# Shaping a nanobody against ZnuC

The target is ZnuC, the ATP-binding protein of a bacterial high-affinity zinc uptake system: MSNAISIQDLHVSYYGNEAVKGVSLSIDTGNLVGIIGPNGAGKSTLLKSMLNLIPLDKGNVKILGQKVKDVRKKIAYVPQRNDIDWDFPITVLDAVLIGTYPNLSIFKRPGKKEKEWAYECLQRVGMEDFSKRQIGELSGGQQQRVFLARALAQRAEIFFLDEPFVGVDVTSEETIVKILKELCWQGKTVMVVHHDLSKATSYFNKLILLNKELISYGSTTEVFQSTVIEKAYQGQFAFLTEMGV

The starting nanobody is: EVQLLESGGGLVQPGGSLRLSCAASGFGVDAFYMSWVRQAPGKGPEWVSGINGGTDNIYYARSVKGRFTISRDNSKNTLYLQMNSLRAEDTAVYYCARRPPIFLKSSFGFNFDYRGQGTLVTVSS

Modelled complex:
């Protein structure tokens, strides 16, 4: 196994508050990793800092042994649905086609090959019949599948998804999870910020338990135990008991 | 080296017209999703119009649809914005930008990798 992500002493402040406090961890390739923790734990901040989308106070992030800026073409990012302007006018096919652009020469016009690949990615997520629809006309689950298709179109090695299942129907969630697992079986690495603990064990093979600090990282079975979870979710013991942890 | 140079701004009366140009170098303007973005004094940036390189599909913000026309001349590697029926609310610095936004709400949240210096458009009587 080779290293996909290396984080050393990461400190990040956001709007004057220290959101990530001295996080260090190393993630090997081929893992489907869930980032879990209570509200305000810094999960999305950690993910965005790994993408170099926000400035760091301290620390170092390497992806595939390189600085993020040097491997950005190999990284796909699916933001939270709430962060997206769904009124932005764009067709489904155009949104997905944009995913092909990082791999083209900067003088090469996207052509028939790229359109065909974008359409194939739409077929993978079951959205091929919607290619000319405006994205804003779609359900939350359909919208998320389109954004997953855009990420697939990039042919990335590492995928970051920020709460991809919020506002998404069960069928779309199942489709997305199946595709994420298939990516990892192909040797890709997937990082998911995930809010709902109830499905963490069925979705992810590794977990990052965060509460501004790294509480635990490891296999899902090692992390998803009541004594470990309790360290991050202080005052929520009744909730953990109901989960059967 | 990637460069974008906007021109064609100026002072115009309400109801008037202007044509903005964006000369691109270091990349093909038809190879990317190209956008016009504007920023009014004291306000955040606002996406105005875009044209996608692969499909040539054209898009407009609701605030300018029917009044503005985006176009591209690939032989001159230049993007244009024809602005008709200008209003005081159209007063802003206009930028052309390479790559579409990630469509984020609060500050575009956009992954623009390049934009120009901008050209000022003032609509005033």

The site includes a nonpolar stretch of the target (F88, P89, I90, I98), the acidic D94, and a flank running from Y101 to R109. All three nanobody binding loops, CDR1 to CDR3, reach it. Numbering is sequential along each chain, not by an antibody scheme.

Every structure and outcome here is a computed prediction, not a laboratory measurement. Mutations are always in the binder, and each design is compared with the baseline, the best design so far.

## CDR2 and target D94

What does T55H do in CDR2?

Result: Predicted affinity falls sharply. Binder T55 hydrogen bonds to target D94 and rests against it, whereas the histidine design has no reliable bound structure. The ring may be too large for a spot that suits a small hydroxyl side chain.

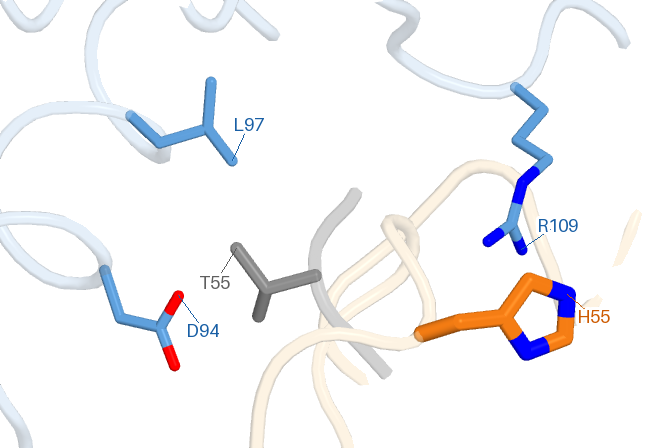
T55H, overlaid on the earlier pose near target D94, L97 and R109, with the old side chain gray, the new one orange and target residues blue. Here and below, any dashes link polar atoms that lie close in one sampled model; some don't hold up in repeat predictions, and the text doesn't count them.

How does N57S + P100E fare?

Result: Computed binding goes down. Serine keeps the hydrogen bond to target D94 but loses asparagine's packing there, and binder A31 leaves target F107. CDR3 position 100 has no stable contact either way, and either mutation could be responsible.

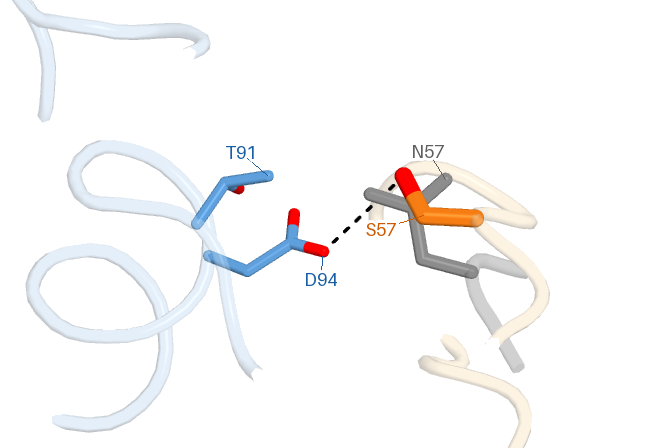
N57S beside target T91 and D94.

## CDR1 and its neighbours

What happens with Y33F + R99W?

Result: Predicted affinity rises, and this design becomes the baseline. In CDR1, F33 keeps tyrosine's contacts with target F88 and I98 and adds I90. In CDR3, W99 grazes target I98, where arginine has no lasting contact. Shedding a hydroxyl and a charge plausibly suits this nonpolar patch, though the effects cannot be separated.

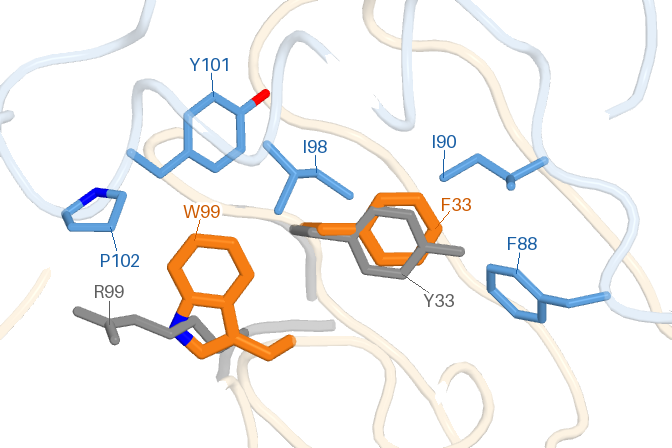
Y33F + R99W among target F88, I90, I98, Y101 and P102.

Where does G28W + Y59S lead?

Result: Computed binding goes down steeply, and no dependable pose emerges. In the baseline, the backbone of G28 hydrogen bonds to that of target I106. CDR2's Y59 lies across target P89, I90, T91 and D94, hydrogen bonding to T91 and D94. Added bulk at 28, the missing ring at 59, or both could be the cause.

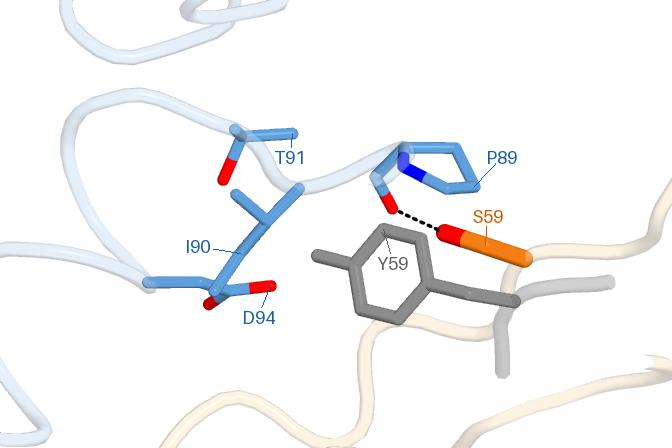
Y59S facing target P89, I90, T91 and D94.

What if tryptophan changes loops, through F33W + W99A?

Result: The design scores below the baseline. W33 holds target I90 but not F88 or I98, and A99 gives up a light touch on I98. The larger ring at 33 may fit the patch less well.

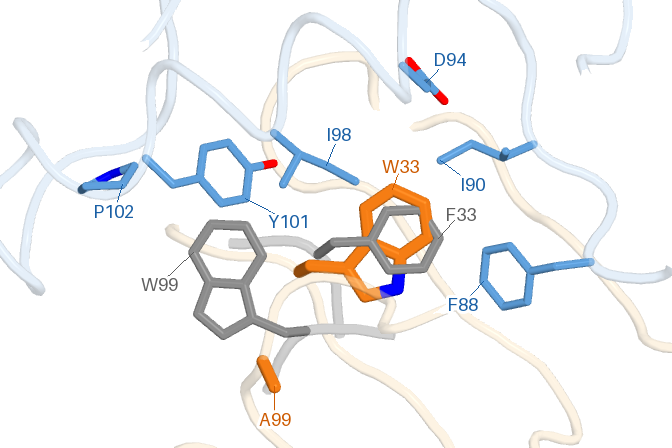
F33W + W99A near target F88, I90, I98 and Y101.

How about G28L + W99A?

Result: The pair is predicted to diminish binding. L28 meets target F107 in place of glycine's backbone bond to I106, while A99 again holds no stable contact. That exchange at 28 may be a poor one, although it is not tested alone.

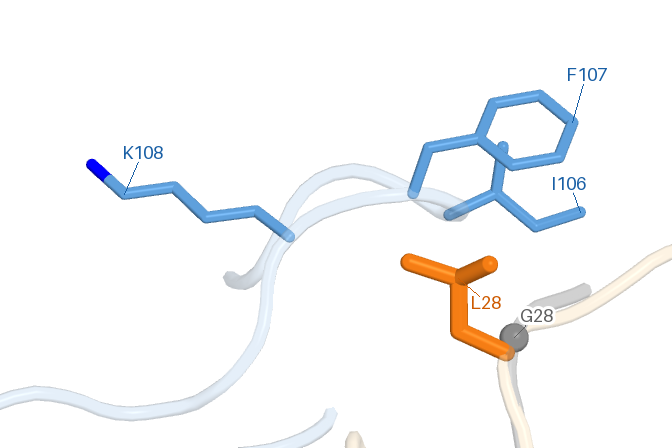
G28L next to target I106, F107 and K108.

## The centre of the site and the CDR3 flanks

What follows from N52D + N111R?

Result: Predicted affinity falls a long way, and the binder cannot be placed with confidence. CDR2's N52 hydrogen bonds to target D94 and Y101, so aspartate would probably put like charges together at D94. CDR3's N111 has no stable contact, but arginine there may also contribute.

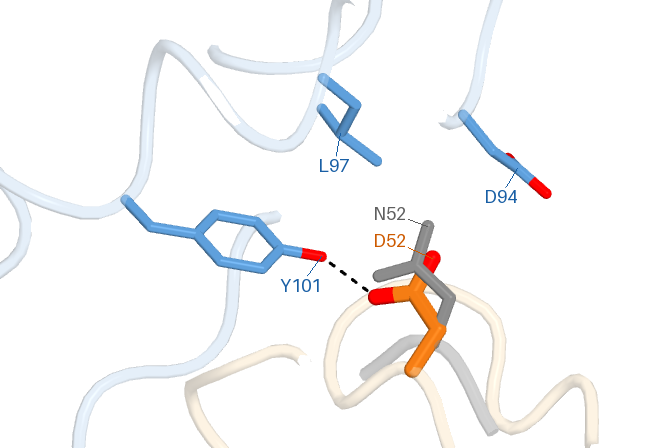
N52D beside target D94, L97 and Y101.

What does W99A + P100L do within CDR3?

Result: Computed binding is about level, and the baseline stays. Both positions lose their faint contact with target I98, which binder P101 now meets. W99 thus seems dispensable here, hinting that the partner mutations matter in the earlier W99A designs.

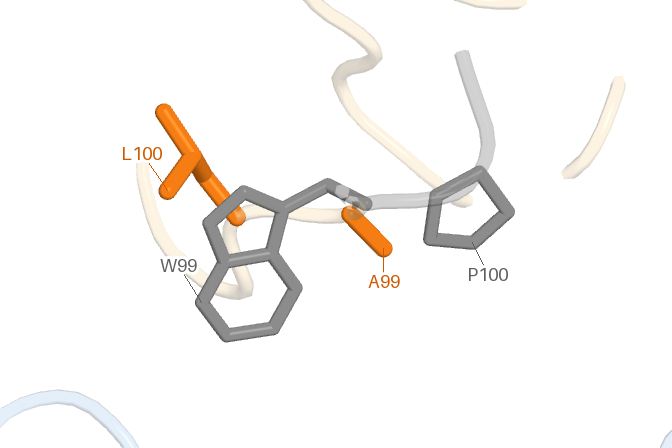
W99A + P100L, with the old binder overlaid on the new pose and no target residue near enough to draw.

How does Y59N + F110A compare?

Result: It scores far below the baseline, with no trustworthy pose. Both mutations remove aromatic rings: Y59 covers target P89 to T91 and D94, and CDR3's F110 sits against target L53, R72 and Y77. Lost packing at either patch could explain the drop.

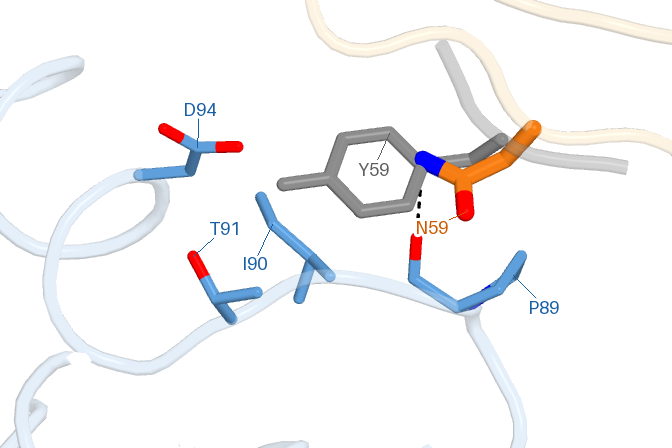
Y59N facing target P89, I90, T91 and D94.

What comes of F33Y + N52F?

Result: Computed binding goes down. F52 reaches target D94, L97, I98 and Y101 but lacks asparagine's hydrogen bonds. Y33 loses target I98, and binder Y59 loses a hydrogen bond to target T91. The new ring may crowd its neighbours, or the restored hydroxyl at 33 may carry the cost.

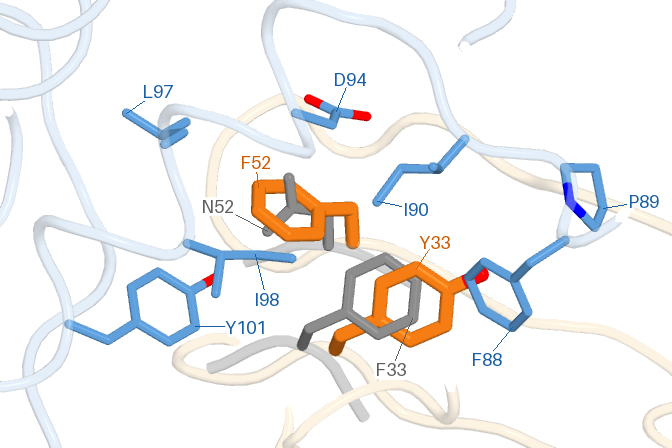
F33Y + N52F among target F88, I90, D94, L97, I98 and Y101.

And N52V on its own?

Result: This mutation is predicted to boost binding, and it joins the baseline. Valine still rests on target D94, without asparagine's hydrogen bonds to D94 and Y101. Meanwhile binder D30 forms a salt bridge with target R109, which binder A31 also contacts. A compact nonpolar residue may let the loops settle in a way that outweighs the lost bonds.

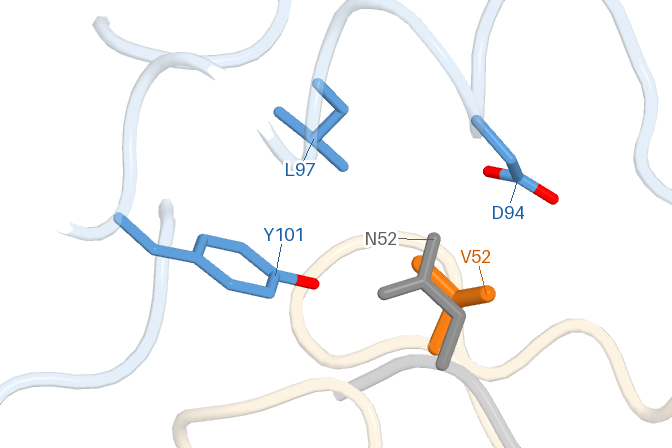
N52V beside target D94, L97 and Y101.

What does valine do at another CDR2 position, in Y59V?

Result: Predicted affinity barely moves, so Y59 stays. Valine retains only target P89, giving up tyrosine's hydrogen bonds and wider packing, and the contacts do not explain this tolerance. The earlier losses with Y59S and Y59N may reflect their partner mutations, or a need for nonpolar surface at 59.

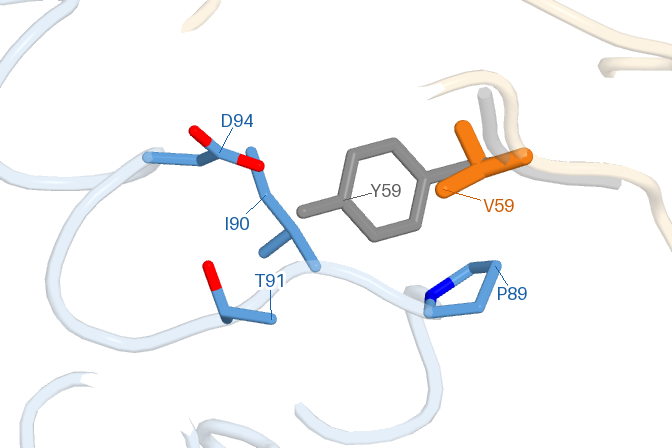
Y59V facing target P89, I90, T91 and D94.

What is the effect of V52N + S107G?

Result: Predicted affinity falls. Asparagine regains its hydrogen bonds to target D94 and Y101, while binder D30 loses its salt bridge to target R109. This mirrors N52V, though S107G, which removes a slight CDR3 contact with target L53, may share the cost.

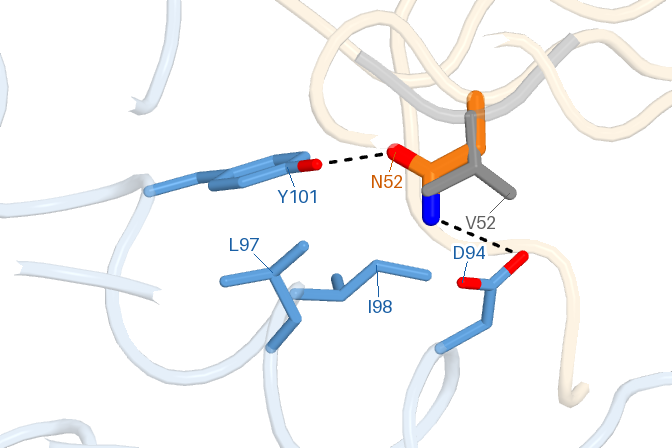
V52N near target D94, L97, I98 and Y101.

## The loop tips and the Y101 flank

How does F103P in CDR3 turn out?

Result: It scores about even with the baseline and is not carried forward. F103 makes a backbone hydrogen bond with target D85 and nestles among target F88, I98, F147 and R150. Proline only brushes target D83 to D85, so the contacts leave this outcome unexplained.

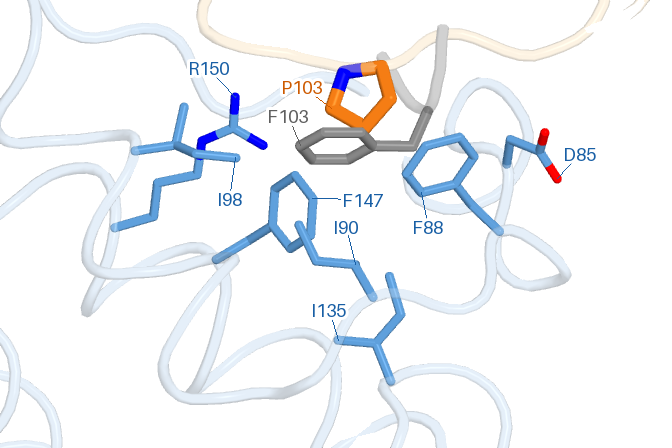
F103P amid target D85, F88, I98, F147 and R150.

What happens to CDR2 with T55V + D56Q?

Result: Computed binding goes down heavily, leaving no credible pose. Valine resembles threonine in shape but lacks the hydroxyl for bonding to target D94. Glutamine lacks the charge behind D56's salt bridge to target R109. Either polar link, or both, may anchor the loop.

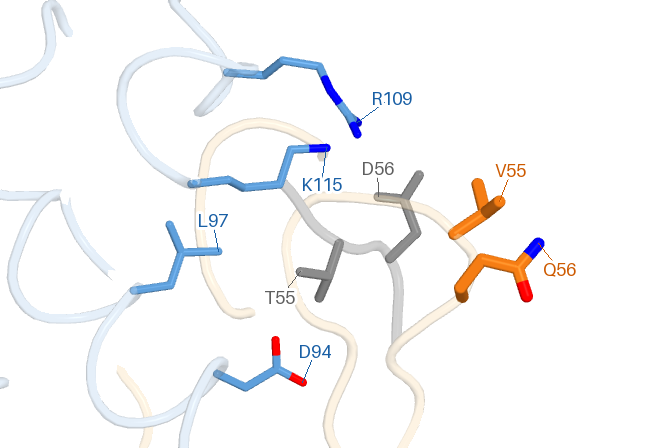
T55V + D56Q overlaid on the earlier pose, near target D94, L97, R109 and K115.

What about F32G + F112Y?

Result: Predicted affinity rises, and both mutations enter the baseline. CDR1's F32 leans on target Y101, which glycine hardly reaches. CDR3 position 112 has no stable contact before or after, though binder F110 gains one with target R72. The contacts offer no clear cause, and an indirect change in loop shape is possible.

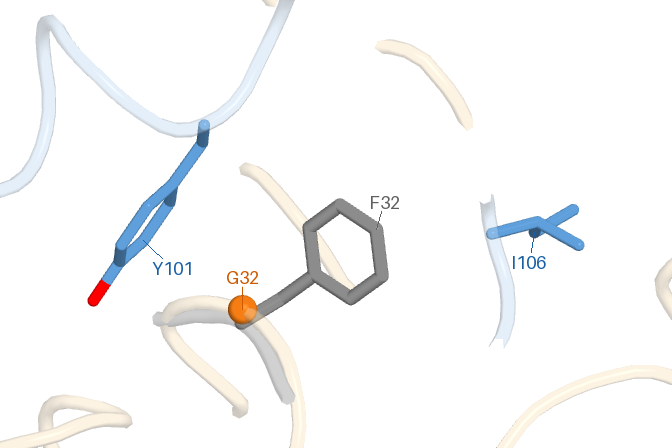
F32G near target Y101 and I106.

## The whole interface

The best design carries F32G + Y33F + N52V + R99W + F112Y. Its modelled interface is confident, and its predicted binding is far above that of the start.

Its sequence is: EVQLLESGGGLVQPGGSLRLSCAASGFGVDAGFMSWVRQAPGKGPEWVSGIVGGTDNIYYARSVKGRFTISRDNSKNTLYLQMNSLRAEDTAVYYCARWPPIFLKSSFGFNYDYRGQGTLVTVSS

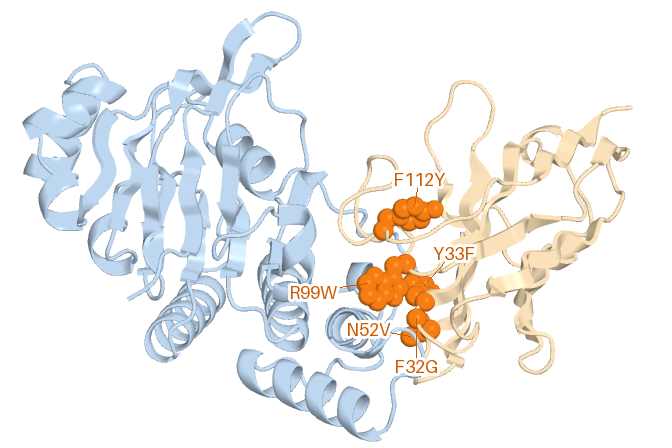
The final complex, with the target pale blue, the binder pale orange and side chains that differ from the start as orange spheres.

The predictions favor a polar CDR2 anchor: binder T55 and N57 hydrogen bonding to target D94, and an acidic D56 pairing with target R109. Position 52 does best with compact, nonpolar valine. Against target F88 and I98, the favored design uses phenylalanine at 33, though that evidence comes only from paired mutations. The same caution applies to glycine at 28 and 32 and to the aromatic F110 and Y112.

Binder Y59 and F103 make broad contacts, yet accept valine and proline respectively with little predicted change, so a well-connected residue need not be essential.

The predictions argue most directly against histidine at 55. Paired mutations also warn against stripping the hydroxyl and charge from 55 and 56, placing an acid or a large ring at 52, adding bulk at 28 or 33, and using small polar residues at 59.